Biochemist: The target is a bacterial cupin domain-containing protein: MEIRRIGSQPSGKGPFDYFTGTVRIDPLIEAADPARVAAAAVTFEPGARTAWHTHPLGQTLIVTAGHGRVQREGGRIEEINPGDVVWFPPGEKHWHGASPTTAMTHIAIQERLDGKAVEWLEKVSDDQYLSRD

The starting design is a 94-residue minibinder: SEESVAKLRRIAALADEFRRSPSSRTRRAVQELSEELIPQLAEEHDASGLASLMRILAELIDEFGDLHFAVLLWWAEEAHERVERHRARVARRQ

Here is the predicted structure of the unmutated complex.
């Protein structure tokens, strides 16, 4: 049994290549083999978001604070709020981030397949992010 | 220093091993050695060493998407920026 105390792990910043705006990453768990699970709390400042990406074994988001947005390829932007749970199936191209005016925090949970957790794709432009028709 | 160069070479070798055969043991070894090396290189004002470590970590993030390496990359980037500001300040006094 391992307990990771709040504030015991250093924070990181979302790399510029894969995030727009300011994003903080707070690691939660990284399981040893043969388990594959990894989890982090991710905090987005207003307007901040991921690039488009996929997860080989899917991704679960649990929103814990603020107001956010998500979109799958071919879908409309959906708003997400604290208590919401989002499931992205394996291979589904998507992005997620904060609303334009309010920060958002979610827990992200995914599994590694042969060491790989994410396939990063293109950044989400301001026009895409704002859903300008 | 000779010690920090040896650690950097060890991290590069572990990163190569991880790319060939991903394992949690190898990932943890990269993490632990990087956590030791970043403050050491910062204390030595070794911007080149920090840049080399940043490249290794960035390549791992790009290939595998592991956000836990992003924590180490950010830490190395902050240390590198501090070292660069220090070196610029010293150069201006000369």
């Amino acid at each position: 049994m391992e307990i990771r105390r709040i504030g015991s792990q250093p924070s990181g910043k979302g790399p510029f290549d894969y995030f727009t705006g300011t994003v903080r990453i707070d690691p939660l768990i990284e399981a040893a083999d043969p388990a594959r699970v990894a989890a982090a709390a991710v905090t987005f400042e207003p307007g901040a978001r991921t690039a488009w990406h996929t997860h080989p074994l899917g991704q679960t988001l649990i929103v814990t604070a603020g107001h956010g947005r998500v979109q799958r390829e071919g879908g409309r932007i959906e708003e997400i709020n604290p208590g919401d749970v989002v499931w992205f199936p394996p291979g589904e191209k998507h992005w997620h981030g904060a609303s334009p005016t309010t920060a958002m925090t979610h827990i992200a949970i995914q599994e590694r397949l042969d060491g790989k957790a994410v396939e990063w794709l293109e950044k989400v432009s301001d026009d895409q992010y704002l859903s300008r028709d | 220093s000779e010690e920090s160069v040896a650690k950097l070479r060890r991290i590069a070798a572990l990163a190569d091993e991880f790319r060939r055969s991903p394992s949690s043991r190898t990932r943890r070894a990269v993490q632990e050695l990087s956590e030791e090396l970043i403050p050491q290189l910062a204390e030595e004002h070794d911007a080149s060493g920090l840049a080399s470590l940043m490249r290794i970590l960035a390549e791992l993030i790009d290939e595998f998407g592991d956000l836990h390496f992003a924590v180490l990359l950010w830490w190395a980037e902050e240390a590198h920026e501090r070292v660069e500001r220090h070196r610029a300040r010293v150069a201006r006094r000369q």

Where do they meet?

Structural biologist: Binder helix 4 lies against the target's Pro10–Pro15 loop and strand residues Ile25, Pro27 and Glu30. Helix 3 meets target Tyr18 and the Gly115–Val118 loop, while helix 2 reaches target Asp33. All structures and binding changes here are computed predictions, not measurements.

Biochemist: Each mutant changes the running best binder. What about Arg27→Gln with Glu63→Tyr?

Structural biologist: Arg27 forms a salt bridge with target Glu30, beside target Arg112; Glu63 grazes target Lys116. Computed binding goes down. Both new residues make only faint contact, so losing the salt bridge probably outweighs any relief from the neighboring positive charge.

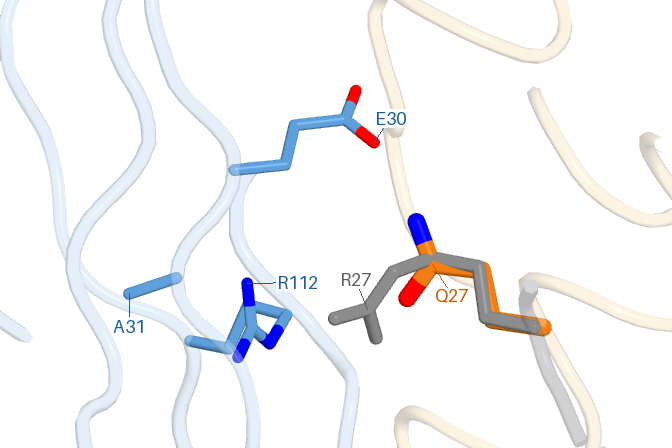
Arg27→Gln near target Glu30 and Arg112, with the old side chain gray, the new one orange and target residues blue. Only one of the repeated predictions is pictured each time, with dashes for its possible hydrogen bonds; the text counts only contacts that most of the models share.

Biochemist: And Pro22→Lys with His68→Leu?

Structural biologist: Loop residue Pro22 rests on target Asp114 and Gly115, and helix 4's His68 on target Pro27 and Glu30. This is expected to hurt badly. The binder has no reliable placement, so contacts cannot show why.

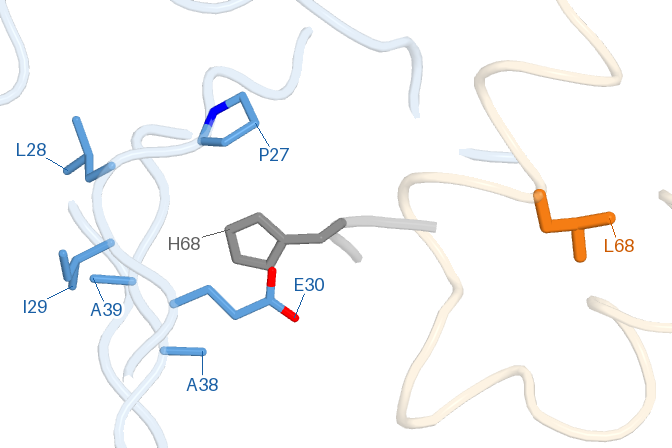
His68→Leu, overlaid on the earlier pose, near target Pro27 and Glu30.

Biochemist: How about Glu63→Asp and Phe64→Met in helix 3?

Structural biologist: Glu63 skims target Lys116. Phe64 lies against target Gly115 and Lys116, making backbone hydrogen bonds to target Ala117 and Val118. The pair is expected to hurt. Asp63 stays peripheral, and Met64 retains only Gly115 and Ala117, suggesting that the ring helps seat the backbone.

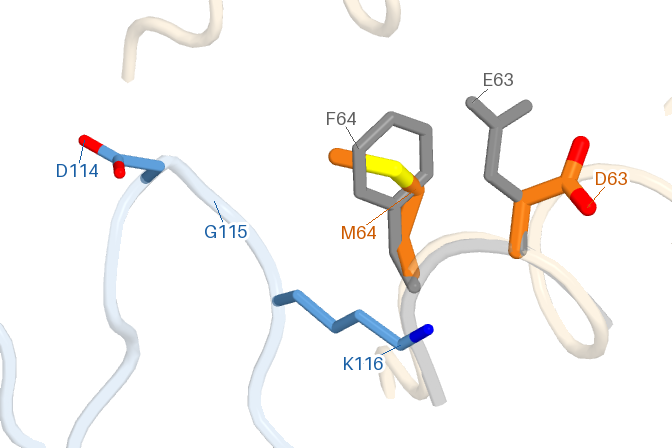
Phe64→Met and Glu63→Asp beside target Gly115 and Lys116.

Biochemist: Val71→Ser with Trp74→Phe, in helix 4?

Structural biologist: Val71 nestles among target Pro10, Ser11, Gly12 and Pro27; Trp74 covers target Ser11 through Lys13. Computed binding drops. Ser71 hardly reaches its neighbors, and Phe74 loses Ser11. Smaller side chains probably bury less surface.

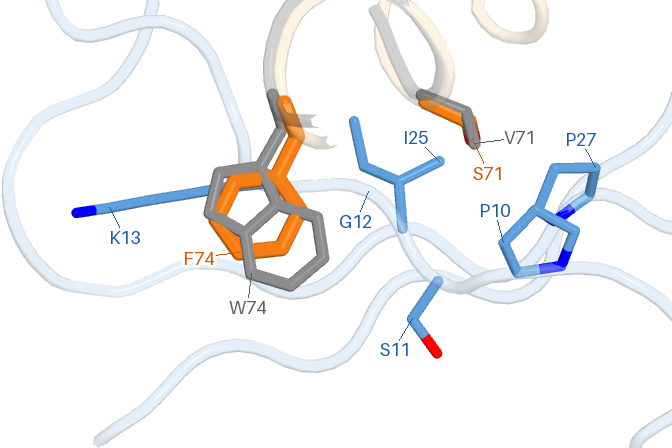
Val71→Ser and Trp74→Phe near target Pro10 through Lys13 and Pro27.

Biochemist: What do His68→Phe and Val71→Leu do?

Structural biologist: Both original residues touch target Pro27. Computed binding goes down sharply, with no dependable pose. Leucine may crowd valine's niche, or phenylalanine may lack a useful polar group.

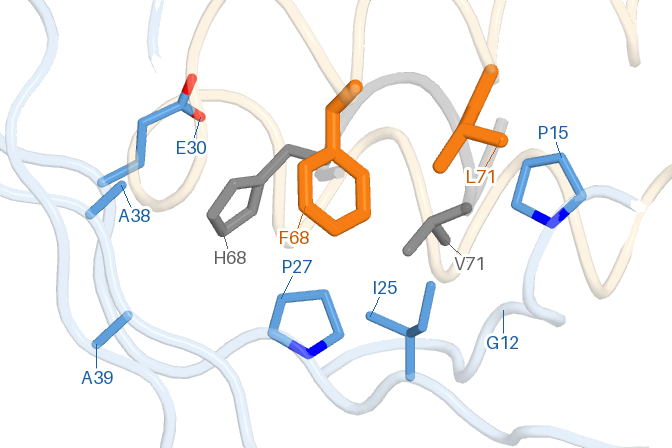
Val71→Leu and His68→Phe, overlaid on the earlier pose, near target Gly12, Pro27 and Glu30.

Biochemist: Phe64→Ile with His68→Ile?

Structural biologist: These replace the rings against target Gly115 and Lys116, and target Pro27 and Glu30, respectively. They are expected to hurt greatly, and the binder's position becomes uncertain. Branched isoleucine may fit poorly where a flat ring lay.

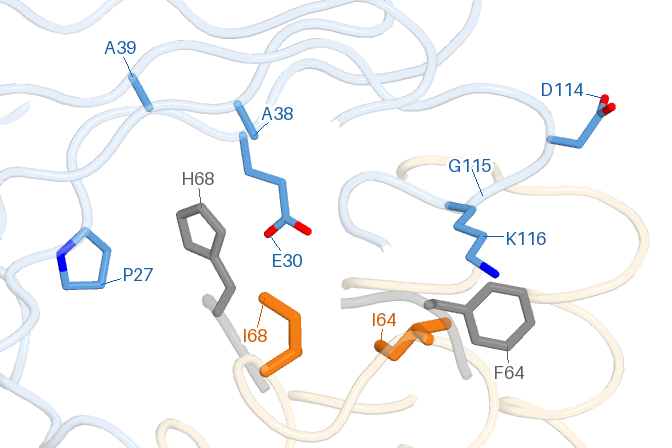
Phe64→Ile and His68→Ile, overlaid on the earlier pose, near target Glu30 and Lys116.

Biochemist: And Ser23→Tyr with Trp74→Tyr?

Structural biologist: Loop residue Ser23 brushes target Asp33, and Trp74 spans target Ser11 through Lys13. Computed binding goes up, making this the running best. Tyr23 remains marginal and Tyr74 keeps Gly12 and Lys13. Binder Leu73 gains target Pro15, while binder Arg27 eases off target Arg112. Helix 4 may settle better, though neither swap is isolated.

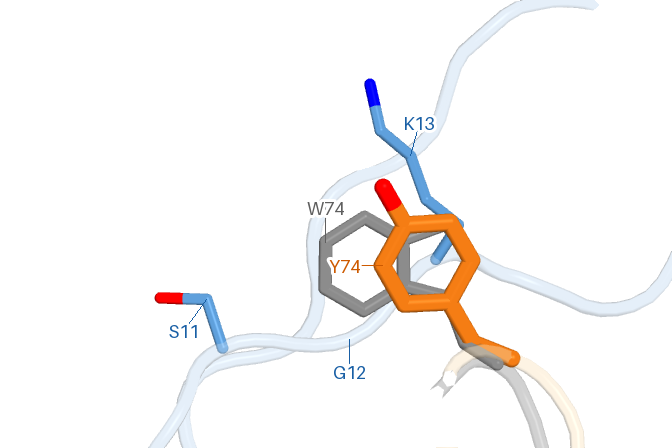
Trp74→Tyr beside target Ser11, Gly12 and Lys13.

Biochemist: From there, Glu63→Trp and Gly65→Glu?

Structural biologist: Glu63 lightly touches target Lys116 and Val118; loop residue Gly65 skirts target Ala117, Val118 and Trp120. Computed binding falls steeply, and no convincing complex emerges. The turn may need glycine's small size or backbone freedom.

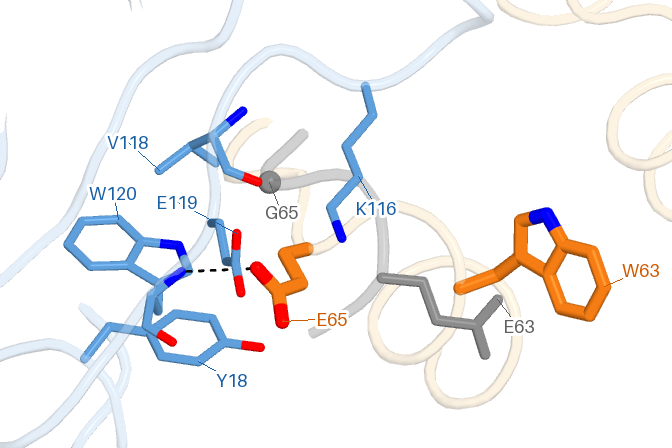
Gly65→Glu and Glu63→Trp near target Lys116, Val118 and Trp120.

Biochemist: What about Pro22→Leu with Ile61→Val?

Structural biologist: Pro22 contacts target Asp114 and Gly115. Helix 3's Ile61 meets target Pro15 and Tyr18, with a backbone hydrogen bond to target Trp120. This is expected to hurt severely. Leu22 keeps only Asp114, and Val61 trades its contacts for a backbone bond to Tyr18. Binder Asp62 loses its bond to Tyr18 and nears the like-charged target Asp17. The binder seems to shift, at a cost that a new salt bridge from its Arg28 to target Glu2 cannot offset.

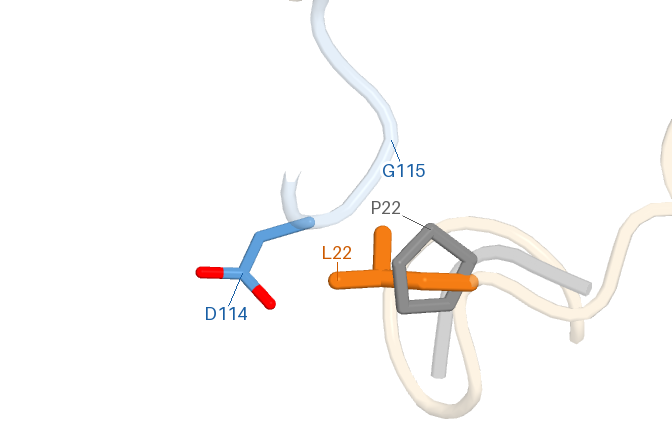
Pro22→Leu beside target Asp114 and Gly115.

Biochemist: Ser24→Arg with His68→Val?

Structural biologist: Ser24, in helix 2, touches target Ala32 and hydrogen-bonds with target Asp33; His68 now hydrogen-bonds to target Glu30. Computed binding plunges, leaving no trustworthy pose. Disrupting those polar contacts is a plausible cause.

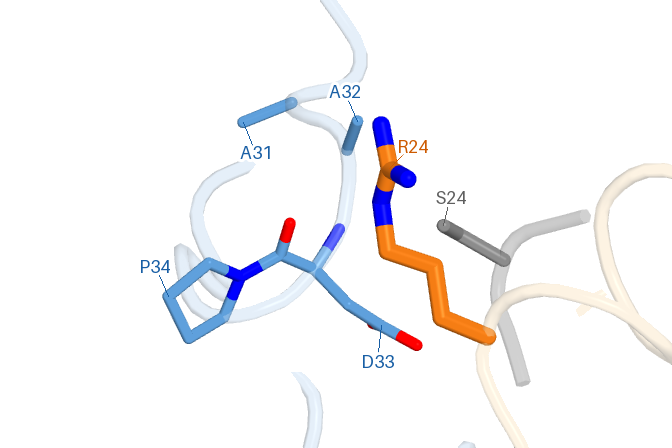
Ser24→Arg, overlaid on the earlier pose, near target Ala32 and Asp33.

Biochemist: And Ser24→Pro with Asp62→Glu?

Structural biologist: Ser24 bonds to target Asp33, and Asp62 to target Tyr18. The mutant is expected to hurt. Pro24 still touches Asp33 but has no hydroxyl or backbone NH to donate, and Glu62 only grazes Tyr18. The lost bonds probably outweigh a new salt bridge between binder Asp66 and target Arg112.

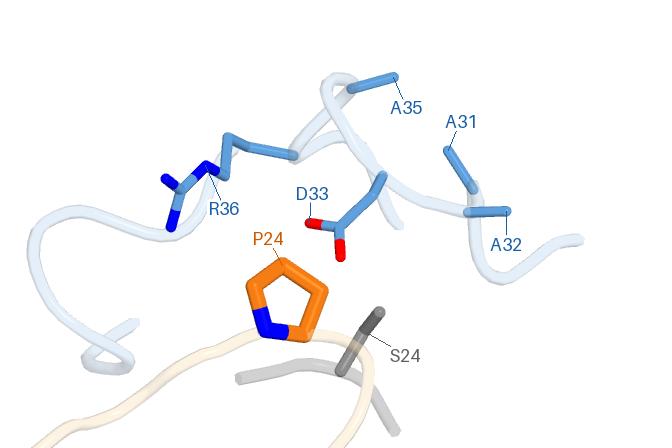
Ser24→Pro beside target Ala32 and Asp33.

Biochemist: How do Asp66→Lys and Ala70→Met fare?

Structural biologist: Loop residue Asp66 sits near the like-charged target Glu30, and helix 4's Ala70 touches target Pro15. Computed binding goes far down. Charge reversal looks attractive on paper, but without a credible pose the loss is unexplained.

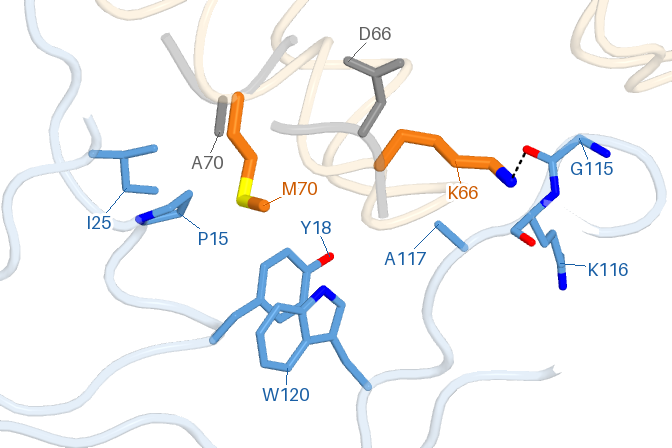
Ala70→Met and Asp66→Lys near target Pro15, Lys116 and Trp120.

Biochemist: Leu67→Met with Tyr74→Arg?

Structural biologist: In helix 4, Leu67 leans on target Ile25, and Tyr74 on target Gly12 and Lys13. These swaps are expected to hurt considerably. Both contacts persist, and Arg74 bonds to the backbone of target Ser11. However, binder Trp75 loses its bond there, and binder Leu73 leaves target Pro15. An aromatic residue at 74 may position the helix better.

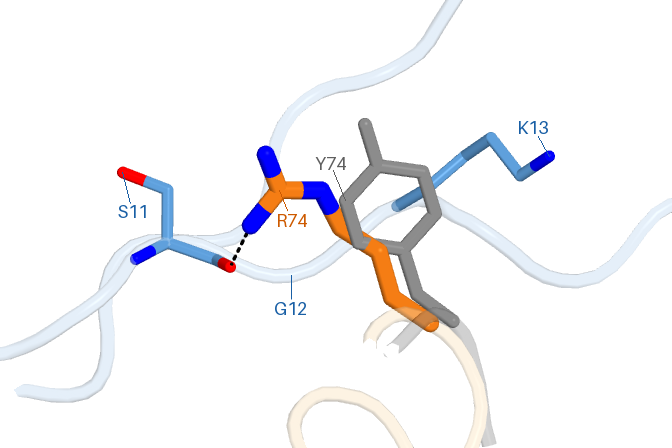
Tyr74→Arg beside target Ser11, Gly12 and Lys13.

Biochemist: What about Ser24→Arg with Phe64→Asp?

Structural biologist: Ser24 holds target Asp33, while Phe64 lines the target's Gly115–Val118 loop. Computed binding drops heavily, and placement is unreliable, perhaps because two separate anchors are disturbed together.

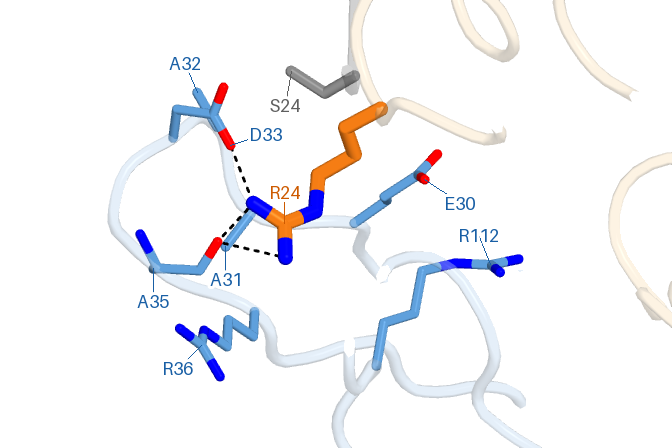
Ser24→Arg near target Ala32, Asp33 and Arg36.

Biochemist: And Phe18→Ala with Phe64→Tyr?

Structural biologist: Helix 1's Phe18 just reaches target Gly115, which Phe64 also contacts. This is expected to hurt a great deal. Ala18 has no stable contact, and Tyr64 keeps its packing but loses the bond to target Val118. Binder Pro22 also disengages, and binder Ser24 loses a bond to target Asp33. Phe18 may brace that region, although the added hydroxyl could also be responsible.

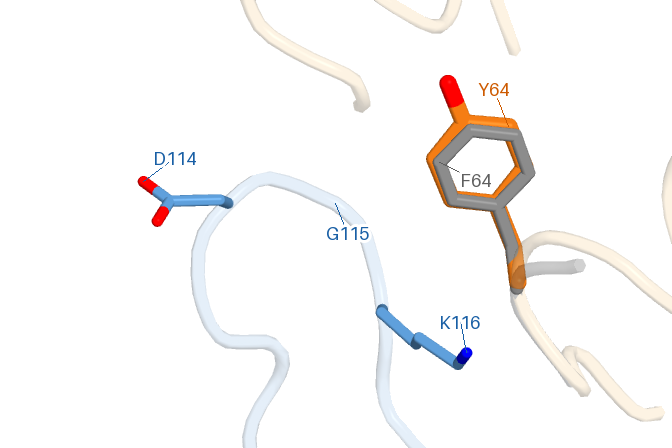
Phe64→Tyr beside target Asp114, Gly115 and Lys116.

Biochemist: Pro22→Asn with Asp62→Ile?

Structural biologist: Pro22 sits against target Asp114 and Gly115, and Asp62 bonds to target Tyr18. Computed binding goes down markedly, with no clear arrangement. Asparagine may loosen the loop, and isoleucine's side chain cannot hydrogen-bond.

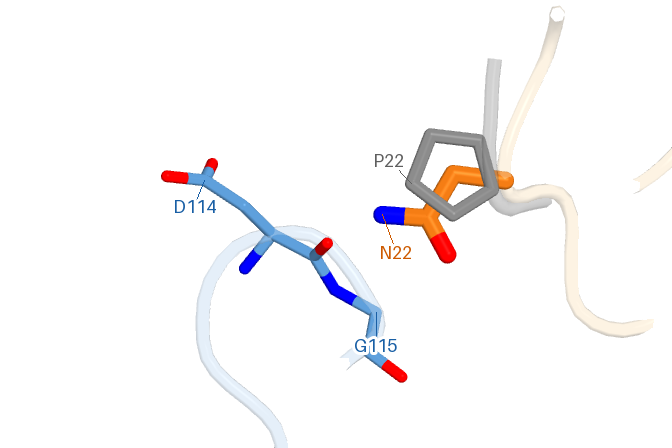
Pro22→Asn beside target Asp114 and Gly115.

Biochemist: How about Asp66→Lys with Val71→Gln?

Structural biologist: Asp66 neighbors target Glu30; Val71 fits against target Pro10, Gly12 and Pro27. The pair is expected to hurt badly, and the pose is unresolved. Glutamine may suit that nonpolar niche poorly, but Lys66 is also suspect, having now accompanied two large losses.

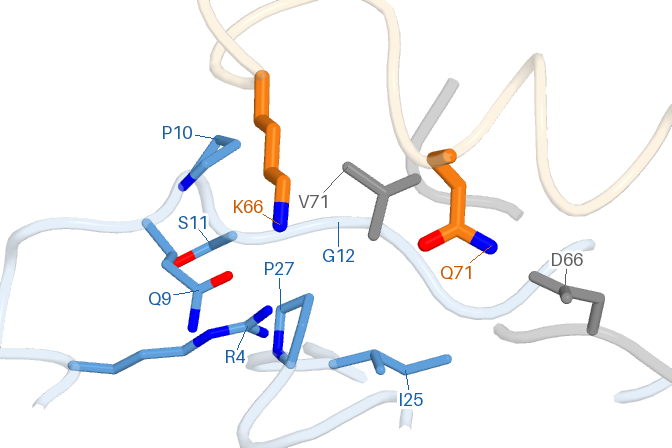
Val71→Gln and Asp66→Lys, with target Pro10, Gly12 and Pro27.

Biochemist: And His68→Tyr with Ala70→Met?

Structural biologist: His68 bonds to target Glu30, and Ala70 touches only target Pro15. Computed binding goes up, and this becomes the running best. Tyr68 lies against target Pro27 and Glu30, while Met70 reaches target Pro15, Phe19, Ile25 and Trp120. Filling that hydrophobic pocket probably compensates for binder Arg27 losing its salt bridge and binder Leu67 leaving Ile25. Neither swap earns sole credit, but Met70's earlier loss now points toward its partner, Lys66.

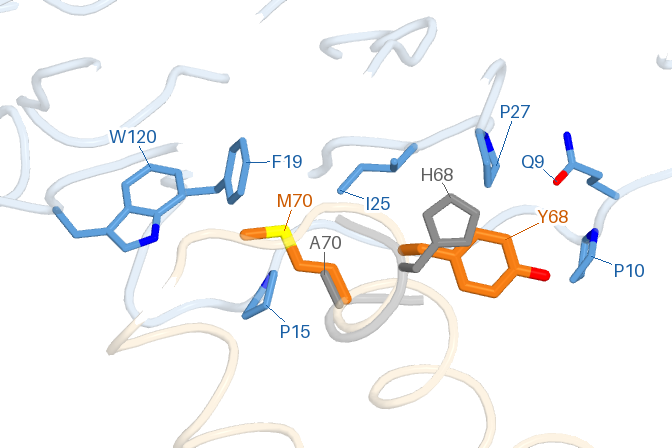
Ala70→Met and His68→Tyr near target Pro15, Phe19, Ile25, Pro27 and Trp120.

Biochemist: From there, Gly65→Tyr and Met70→Leu?

Structural biologist: Gly65 grazes target Gln110, Ala117, Val118 and Trp120, and Met70 occupies the pocket. Computed binding falls sharply, without a reliable pose. Tyrosine may crowd the turn, or branched leucine may fit worse than flexible methionine.

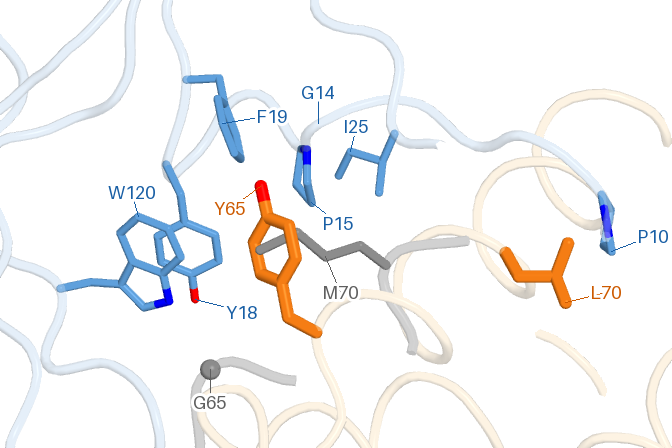
Met70→Leu and Gly65→Tyr, overlaid on the earlier pose, near target Pro15, Phe19 and Trp120.

Biochemist: Which design is best overall?

Structural biologist: The one carrying Ser23→Tyr, His68→Tyr, Ala70→Met and Trp74→Tyr. Its computed binding is far above the start's, and its interface is confidently predicted: SEESVAKLRRIAALADEFRRSPYSRTRRAVQELSEELIPQLAEEHDASGLASLMRILAELIDEFGDLYFMVLLYWAEEAHERVERHRARVARRQ

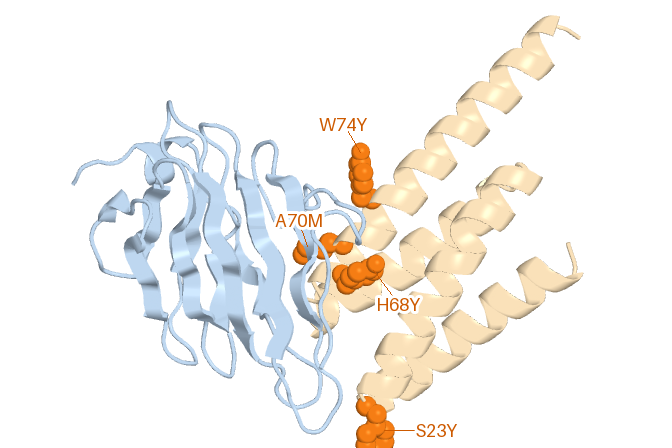
The final complex, with the target pale blue, the binder pale orange and side chains changed from the start as orange spheres.

Biochemist: So what does this target want from a binder?

Structural biologist: The swaps come in pairs, so single-position preferences are inferences. Along binder helix 4, the predictions favor a long, flexible hydrophobic side chain at 70, reaching target Pro15, Phe19, Ile25 and Trp120. They also favor compact valine at 71 and tyrosine at 74, over target Gly12 and Lys13. Position 68 seems to suit a ring with a polar group, tyrosine or histidine, beside target Glu30.

Elsewhere on the binder, they favor keeping Pro22 and Phe64 against the target loop around Gly115, Ser24 bonded to target Asp33, Ile61 and Asp62 on target Tyr18, and glycine in the turn at 65.

They disfavor mutants with purely nonpolar residues at 68, polar ones at 71, bulk at 65, lysine at 66, or arginine at 24 or 74. An added salt bridge or hydrogen bond is not expected to rescue a design that gives up this close fit.